The target is an LpdD-like chaperone-like domain-containing protein.

Target sequence: MIVVEEGRYGVFLKHIKVGDDLVVIIGGGEKEHIGSVSLMDGKLKTINRDNHKDYVISEYAAKLIYEKIKKPVLVICGIHIDNAKKEEIDILVNNAKKCIELFLMKGGEL

Starting nanobody, numbered sequentially along the chain: DVQLQASGGGSVQAGGSLRLSCVASQNNISKYIMGWYRQVPGSQRERVALIRGDATLYAGSVEGRFTISRDNAKNSIYLQMNNLKPEDSAVYYCRAFDYREYWGQGTQVTVSS

Predicted starting complex, target first:
């Protein structure tokens, strides 16, 4: 499990292999949940919960991971802070991107 | 703390080349995700290229044109930028990342039409 920061702005990344395919879970903030799900298998499809903007992260991660592994990837994103301000959302997005960088740069072990 | 010194920026015509260098003041840069980010005024810094061990990661807009490399003996990374375009004009920043970020001062790259 990869973790960037702690507490209110903490973000984690977990992954599970499904044969050659990959499931990635990105969560954090005050209370993780399921806010969006993005499937990338050459075309991107996203299911988003009402009033959640996790799709920004799930779509970004799905596209970038797919470009690296060339196999289907499902990204579940659930980062939440009640009544988050724009600055707080930007911090969480950046921390999620750091998690993805750490994941992709593991010295070739995906 | 890691101190980073970036150099090699300058002005070049479109289609030209530049090579950026970044020297770390501390030993053992191999444990960090090293890389280059760039920033145009009014925007956030964007990833250009990362390297850790043999692994690399490029922004789509620079793939095939830019090459990141590392010289552990010189505690340095490099960015070879070929076939430069006006949209590559930015301040380029070197970063070392291992859960904490360390940034160098920027070096300006300007590409004229």
């Amino acid at each position: 499990m990869i973790v960037v920061e702690e507490g209110r702005y903490g973000v984690f990344l977990k992954h599970i292999k499904v044969g050659d395919d990959l499931v990635v879970i990105i969560g954090g903030g005050e209370k993780e949940h399921i806010g969006s799900v993005s499937l990338m298998d050459g075309k991107l499809k996203t299911i988003n919960r009402d009033n959640h903007k996790d799709y920004v992260i799930s779509e970004y991660a799905a596209k970038l991971i797919y470009e690296k592994i060339k196999k289907p990837v499902l990204v579940i994103c659930g980062i939440h802070i009640d009544n988050a301000k724009k600055e707080e959302i930007d911090i969480l997005v950046n921390n999620a991107k750091k998690c993805i960088e750490l994941f992709l740069m593991k010295g070739g072990e995906l | 703390d890691v101190q980073l010194q970036a150099s090699g920026g300058g002005s070049v015509q479109a289609g030209g080349s530049l090579r950026l260098s970044c020297v770390a003041s501390q030993n053992n840069i191999s444990k960090y995700i090293m890389g280059w980010y760039r920033q145009v005024p009014g925007s956030q810094r964007e990833r250009v290229a990362l390297i850790r061990g043999d692994a690399t990661l490029y922004a789509g807009s620079v793939e095939g044109r830019f090459t990141i490399s590392r010289d552990n003996a010189k505690n340095s990374i490099y960015l070879q930028m070929n076939n430069l375009k006006p949209e590559d004009s930015a301040v380029y920043y070197c970063r070392a990342f291992d859960y904490r970020e360390y940034w160098g001062q920027g070096t300006q790259v300007t590409v004229s039409s």

All structures and binding effects here are computed, not measured, and may be mistaken.

## Candidate 1

In N28I/R52K/G53D/A55K, the binder's Asn28 (CDR1) and Gly53 (CDR2) start without steady contacts. Also in CDR2, Arg52 rests on target Met105, while Ala55 grazes target Lys68 and Met105. This binder is a stronger predicted hit than the starting design and becomes the reference.

Lys55 now lies against Met105, Lys52 only brushes it, and Ile28 and Asp53 make no steady contact. Binder Ile33, Arg47 and Leu57 gain packing on target Lys106, Leu64 and Met105, respectively, while binder Glu101 loses packing on target Lys98. Broader nonpolar contact may help, but no single change can be credited.

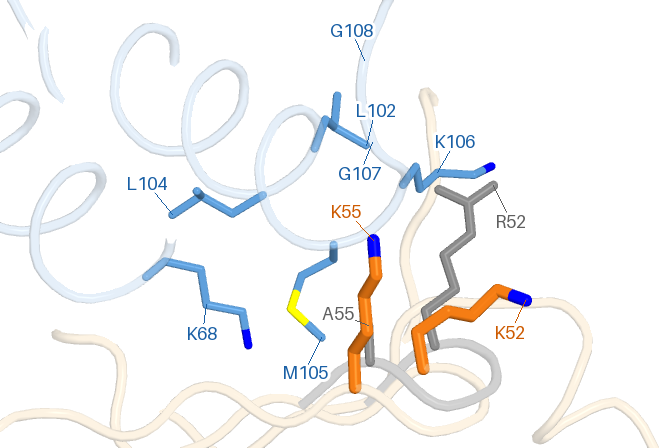
A55K and R52K near target Lys68, Met105 and Lys106, with old side chains gray, new ones orange and target residues blue. These views use one predicted model apiece and draw its polar contacts as dashes; the text follows the consensus of the predictions, so the two can differ.

## Candidate 2

I33V/K52H alters CDR1's Ile33, which contacts target Leu102, Met105 and Lys106, and Lys52, which skims Met105. Its predicted effect is to strengthen binding, and both changes are carried forward.

Val33 gives up Leu102, as does binder Tyr99, but His52 packs against Met105 and Lys106, and binder Lys31 gains a backbone hydrogen bond to Lys106. The compact ring and smaller neighbour may fit this helix end better.

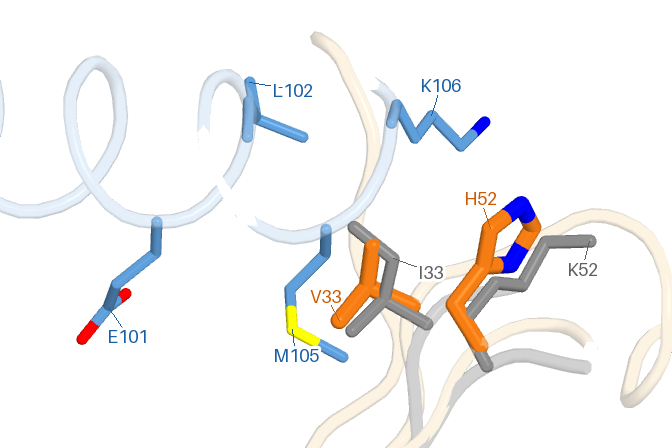
I33V and K52H beside target Leu102, Met105 and Lys106.

## Candidate 3

H52S/L57I replaces that histidine and CDR2's Leu57, which covers target Leu64 and Met105. Compared with the reference, it produces much looser predicted binding.

Ser52 loses target Lys106, and Ile57 trades Leu64 for Lys68. Serine is probably too small to span the histidine's site, though either change could be responsible.

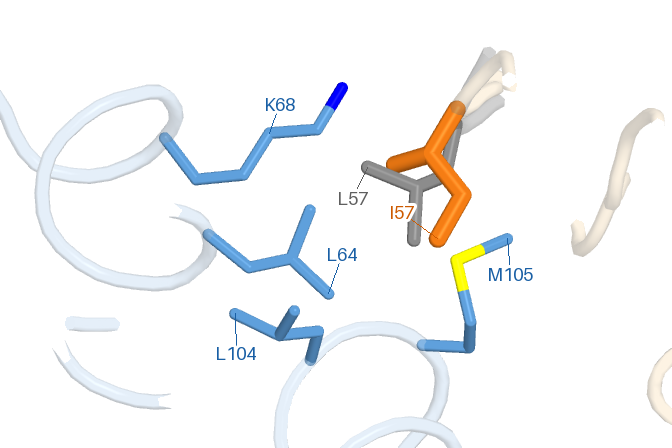
L57I among target Leu64, Lys68 and Met105.

## Candidate 4

R95K/R100P changes CDR3, where Arg95 forms a salt bridge with target Glu101 near the like-charged Lys98, and Arg100 grazes Lys98. The resulting binder is a far weaker predicted hit.

No reliable pose emerges. Lysine keeps the charge but lacks arginine's reach, and proline may distort the loop.

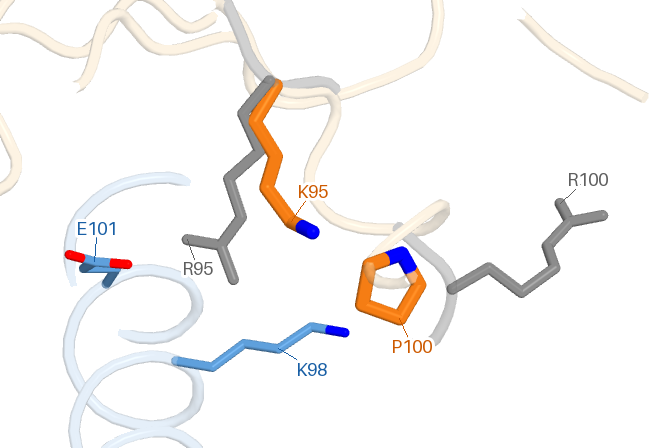
R95K and R100P overlaid on the reference pose, near target Lys98 and Glu101.

## Candidate 5

L50V/H52F/K55L/F97V alters three CDR2 residues on target Met105, with Leu50 also touching target Glu101. CDR3's Phe97 covers target Lys98, Glu101 and Leu102. The computed effect is to weaken binding greatly.

The binder cannot be placed confidently. The two valines may leave gaps against the helix.

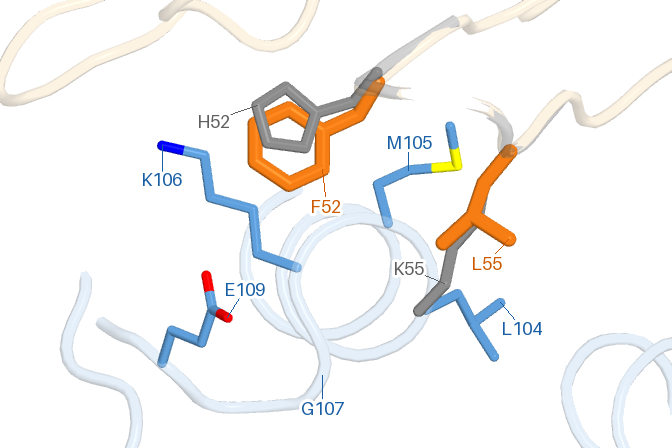
H52F and K55L overlaid on the reference pose, near target Met105 and Lys106.

## Candidate 6

T56V/E101R replaces CDR2's Thr56, whose backbone hydrogen-bonds to target Lys68, and CDR3's Glu101, which pairs with target Lys98. Relative to the reference, it gives much looser modelled binding.

The pose is uncertain, but arginine plausibly turns attraction to Lys98 into repulsion.

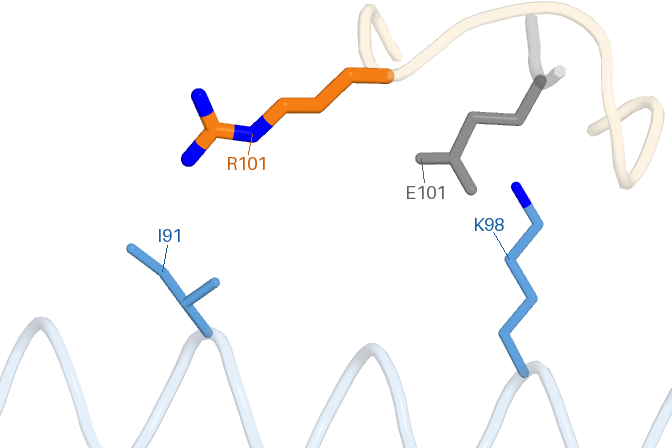
E101R overlaid on the reference pose, near target Ile91 and Lys98.

## Candidate 7

K55A/D98N changes Lys55, lying on target Met105, and CDR3's Asp98, whose backbone bonds to target Lys98. This binder is predicted to be a much weaker hit.

No dependable pose results. Alanine offers less packing surface, and asparagine removes a negative charge near the target's lysines; either could matter.

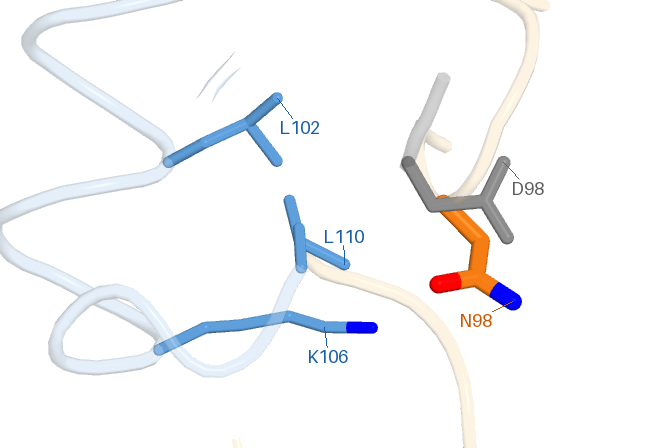
D98N overlaid on the reference pose, near target Leu102 and Lys106.

## Candidate 8

T56E/R95Q revisits Thr56, bonded to target Lys68, and Arg95, paired with target Glu101. It is expected to weaken binding sharply.

Glu56 keeps the backbone bond. Gln95 hydrogen-bonds to target Lys98 but forfeits the salt bridge, and binder Arg47 leaves target Leu64. The lost charge pair probably outweighs any relief from repulsion by Lys98.

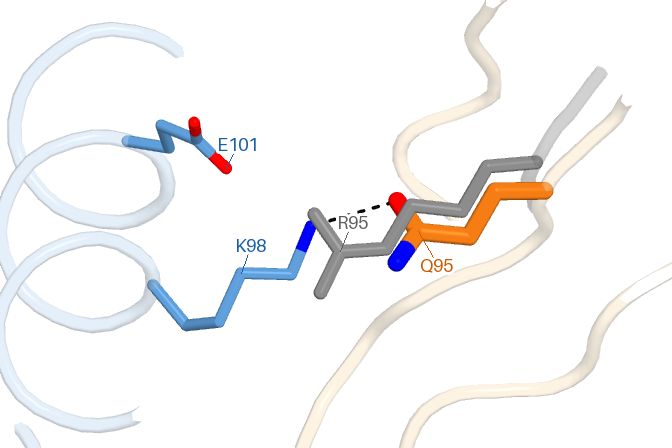
R95Q beside target Lys98 and Glu101.

## Candidate 9

L50Y/H52Y replaces Leu50, on target Glu101 and Met105, and His52, on Met105 and Lys106. Against the reference, it yields far looser predicted binding.

The binder adopts a different pose. Tyr50 keeps both partners and adds a hydrogen bond to Glu101, while Tyr52 moves to target Val4 and Leu102. Two large rings may not fit the original arrangement.

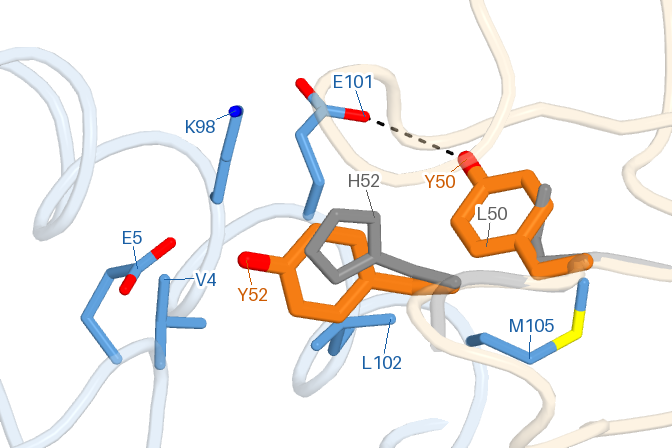
H52Y and L50Y near target Val4, Leu102, Glu101 and Met105, with the old binder overlaid on the new pose.

## Candidate 10

Y99K/E101D changes two CDR3 residues facing target Lys98: Tyr99 brushes it and binder Glu101 forms a salt bridge with it. This binder is a stronger predicted hit and becomes the reference.

Lys99 still only brushes Lys98, and Asp101 keeps the bridge. A shorter acid might hold the pair more firmly, but the contacts do not explain the gain.

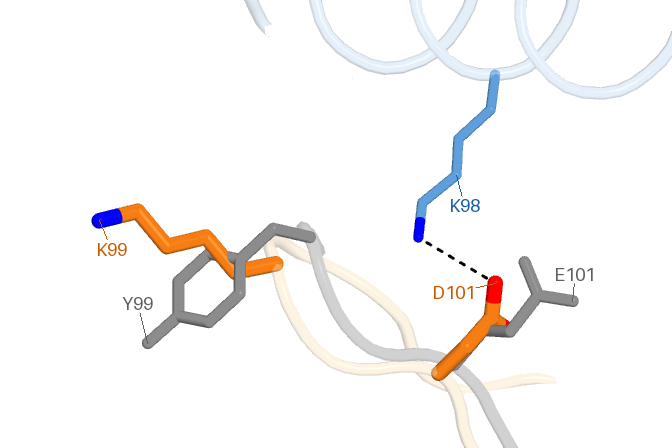
E101D and Y99K beside target Lys98.

## Candidate 11

K31R/D101N alters CDR1's Lys31, backbone-bonded to target Lys106, and Asp101, paired with target Lys98. Its modelled effect is to weaken binding.

Arg31 preserves the backbone bond. Asn101 touches and hydrogen-bonds to Lys98 but is neutral, suggesting that the charge itself matters.

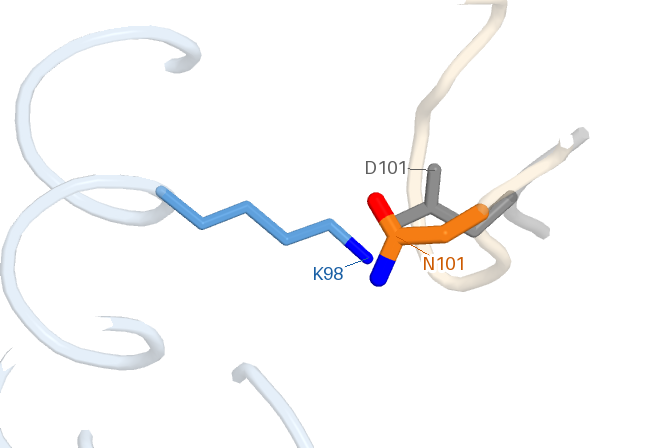
D101N beside target Lys98.

## Candidate 12

I51L/D98R changes CDR2's Ile51, which skims target Met105, and Asp98, backbone-bonded to target Lys98. Compared with the reference, it produces much looser computed binding.

Leu51 remains peripheral, while Arg98 loses the bond. Binder Lys55 gains a salt bridge to target Glu109, but binder Lys31 and Val33 release target Lys106, and Arg47 loses packing on target Glu101. A positive residue near the target's lysines may push these loops away.

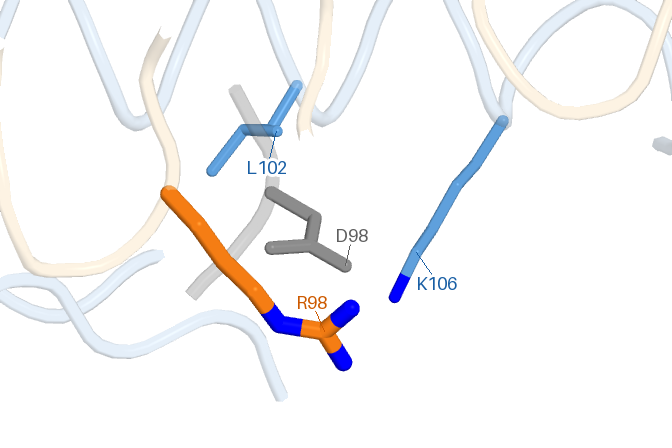
D98R near target Leu102 and Lys106.

## Candidate 13

V33T/T56F/F97L/D101I replaces Val33 (on target Met105 and Lys106), Thr56 (bonded to target Lys68), Phe97 (on target Lys98, Glu101 and Leu102) and Asp101 (paired with Lys98). The binder is a far weaker predicted hit.

Its placement is unresolved. Losing both an aromatic ring and an acid may contribute.

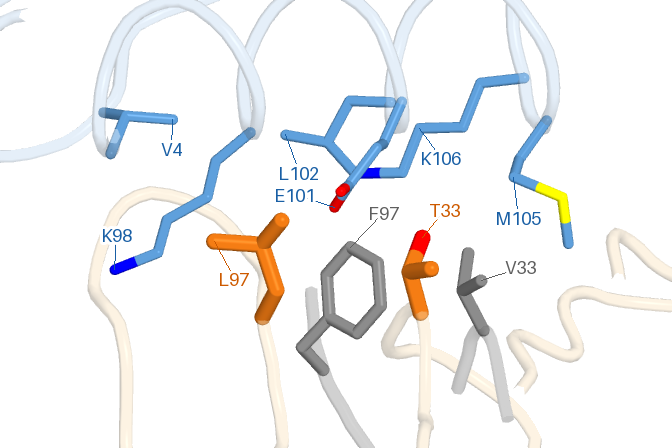
F97L and V33T near target Lys98, Leu102, Met105 and Lys106.

## Candidate 14

L50Y/D101I changes Leu50, against target Glu101 and Met105, and Asp101, the partner of target Lys98. The predicted effect is a large weakening of binding.

There is no trustworthy pose. Tyrosine may crowd the interface, and isoleucine cannot form a salt bridge.

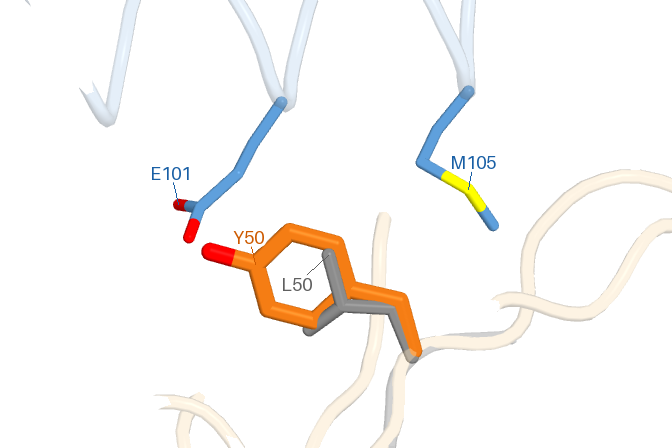
L50Y overlaid on the reference pose, near target Glu101 and Met105.

## Candidate 15

K55S/L57I alters Lys55, on target Met105, and Leu57, which now spans target Leu64, Lys68 and Met105. Relative to the reference, it gives looser predicted binding.

Ser55 scarcely reaches Met105, and Ile57 retains only that residue. Binder Arg47 loses its salt bridge and packing with target Glu101, and Thr56 its backbone bond. Isoleucine again misses Leu64, suggesting that leucine's shape fits better.

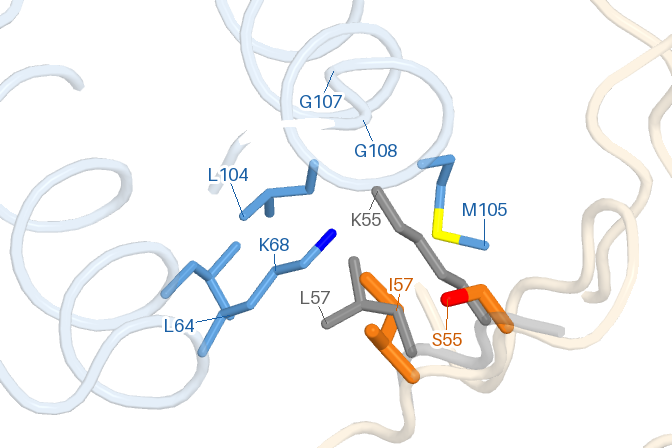
L57I and K55S near target Leu64, Lys68 and Met105.

## Candidate 16

L50E/H52F/F97M/D98E changes Leu50 and His52, both on target Met105, Phe97, across target Lys98, Glu101 and Leu102, and Asp98, bonded to Lys98. This binder is a much weaker hit in the prediction.

Phe52 keeps histidine's contacts and Glu98 pairs with target Lys106, but Met97 retains only Leu102 and Glu50 only Met105. Binder Thr56 and Leu57 lose target Lys68 and Leu64, respectively. Repulsion between Glu50 and target Glu101, along with the missing ring at 97, may outweigh the new contacts.

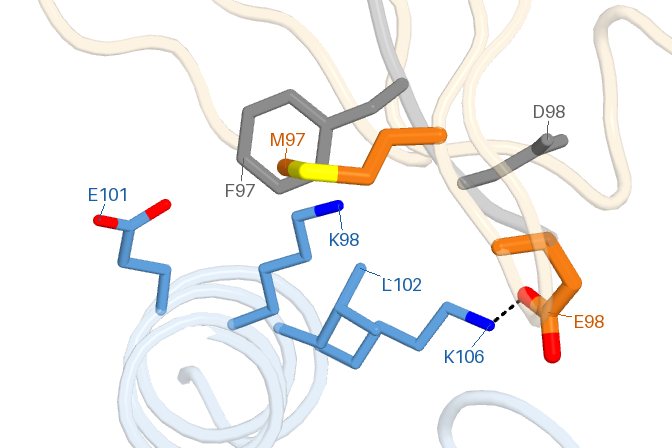
F97M and D98E near target Lys98, Glu101, Leu102 and Lys106.

## Candidate 17

H52E/K55V replaces His52, on target Met105 and Lys106, and Lys55, on Met105. It is computed to weaken binding greatly.

Val55 keeps its contact, while Glu52 forms a salt bridge with Lys106 but leaves Met105. The binder's Arg47 salt bridge and Thr56 backbone bond disappear. The new charge pair apparently cannot repay these losses.

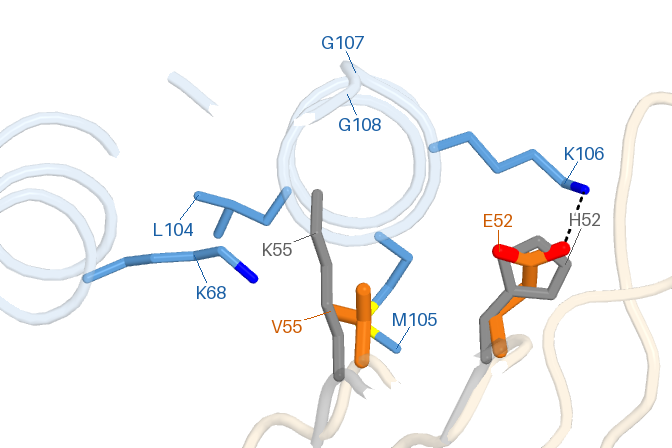
K55V and H52E near target Met105 and Lys106.

## Candidate 18

K55V/R100N changes Lys55, on target Met105, and Arg100, which grazes target Lys98. Against the reference, it produces looser predicted binding.

Both contacts persist, leaving the decline unexplained. It is milder than with H52E/K55V, which suggests that Glu52 adds a cost of its own.

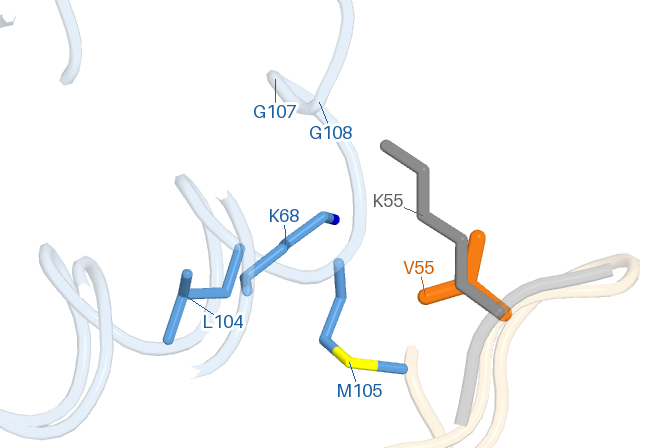
K55V near target Lys68 and Met105.

## Candidate 19

K55S/L57I/F97H/K99L combines the changes of candidate 15, at residues covering target Leu64, Lys68 and Met105, with replacement of Phe97 and Lys99, which respectively cover and brush target Lys98. The binder is a far weaker predicted hit.

Unlike K55S/L57I alone, it has no reliable pose, implicating the CDR3 changes. The smaller, more polar ring at 97 is the likelier cause.

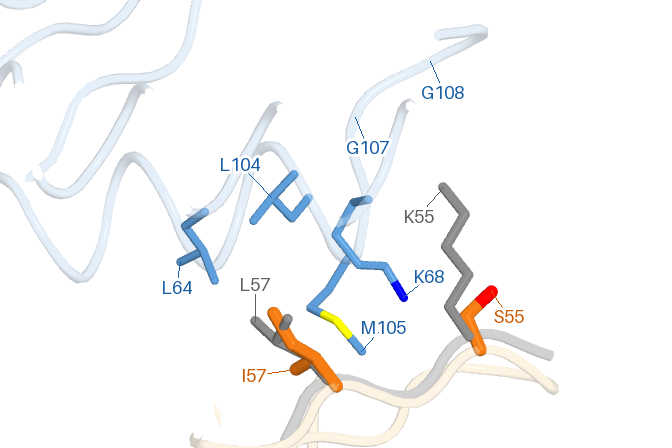
L57I and K55S overlaid on the reference pose, near target Leu64, Lys68 and Met105.

## What the predictions favor

The best design is candidate 10, carrying N28I/I33V/R52H/G53D/A55K/Y99K/E101D. It has a confidently modelled interface and far better predicted binding than the start.

Final sequence: DVQLQASGGGSVQAGGSLRLSCVASQNIISKYVMGWYRQVPGSQRERVALIHDDKTLYAGSVEGRFTISRDNAKNSIYLQMNNLKPEDSAVYYCRAFDKRDYWGQGTQVTVSS

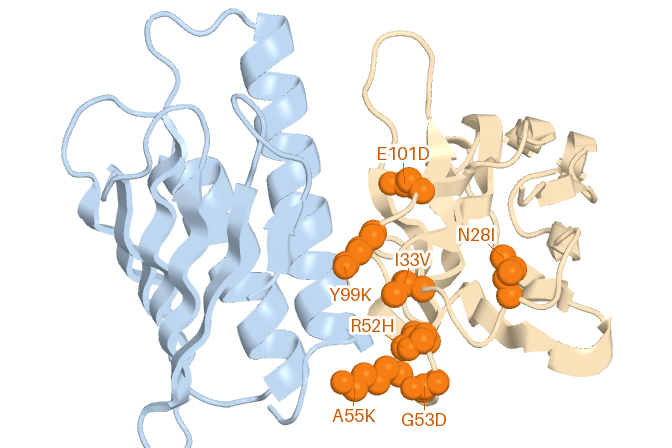
The final complex, with the target pale blue, the binder pale orange and side chains that differ from the start as orange spheres.

The predictions favor close packing along the target helix from Lys98 to Lys106. Around target Met105, this means a compact Val33, leucines at binder positions 50 and 57, histidine at 52 and a long lysine at 55, with Leu57 also reaching target Leu64. The binder's Phe97 supplies an aromatic face over target Lys98, Glu101 and Leu102.

Complementary polar groups surround this core. Target Glu101 is met by binder Arg47, Arg95 and Tyr37, and target Lys98 by an acid at binder position 101. The backbones of binder Lys31, Thr56 and Asp98 bond to target Lys106, Lys68 and Lys98, while framework Gln44 hydrogen-bonds to target Asp90.

The predictions disfavor replacing Phe97 or Arg95, putting tyrosine or an acid at 50, shortening Lys55, removing the negative charge at 98 or 101, and trading packing for a new salt bridge. Because every candidate combines changes, these preferences for individual positions remain inferences.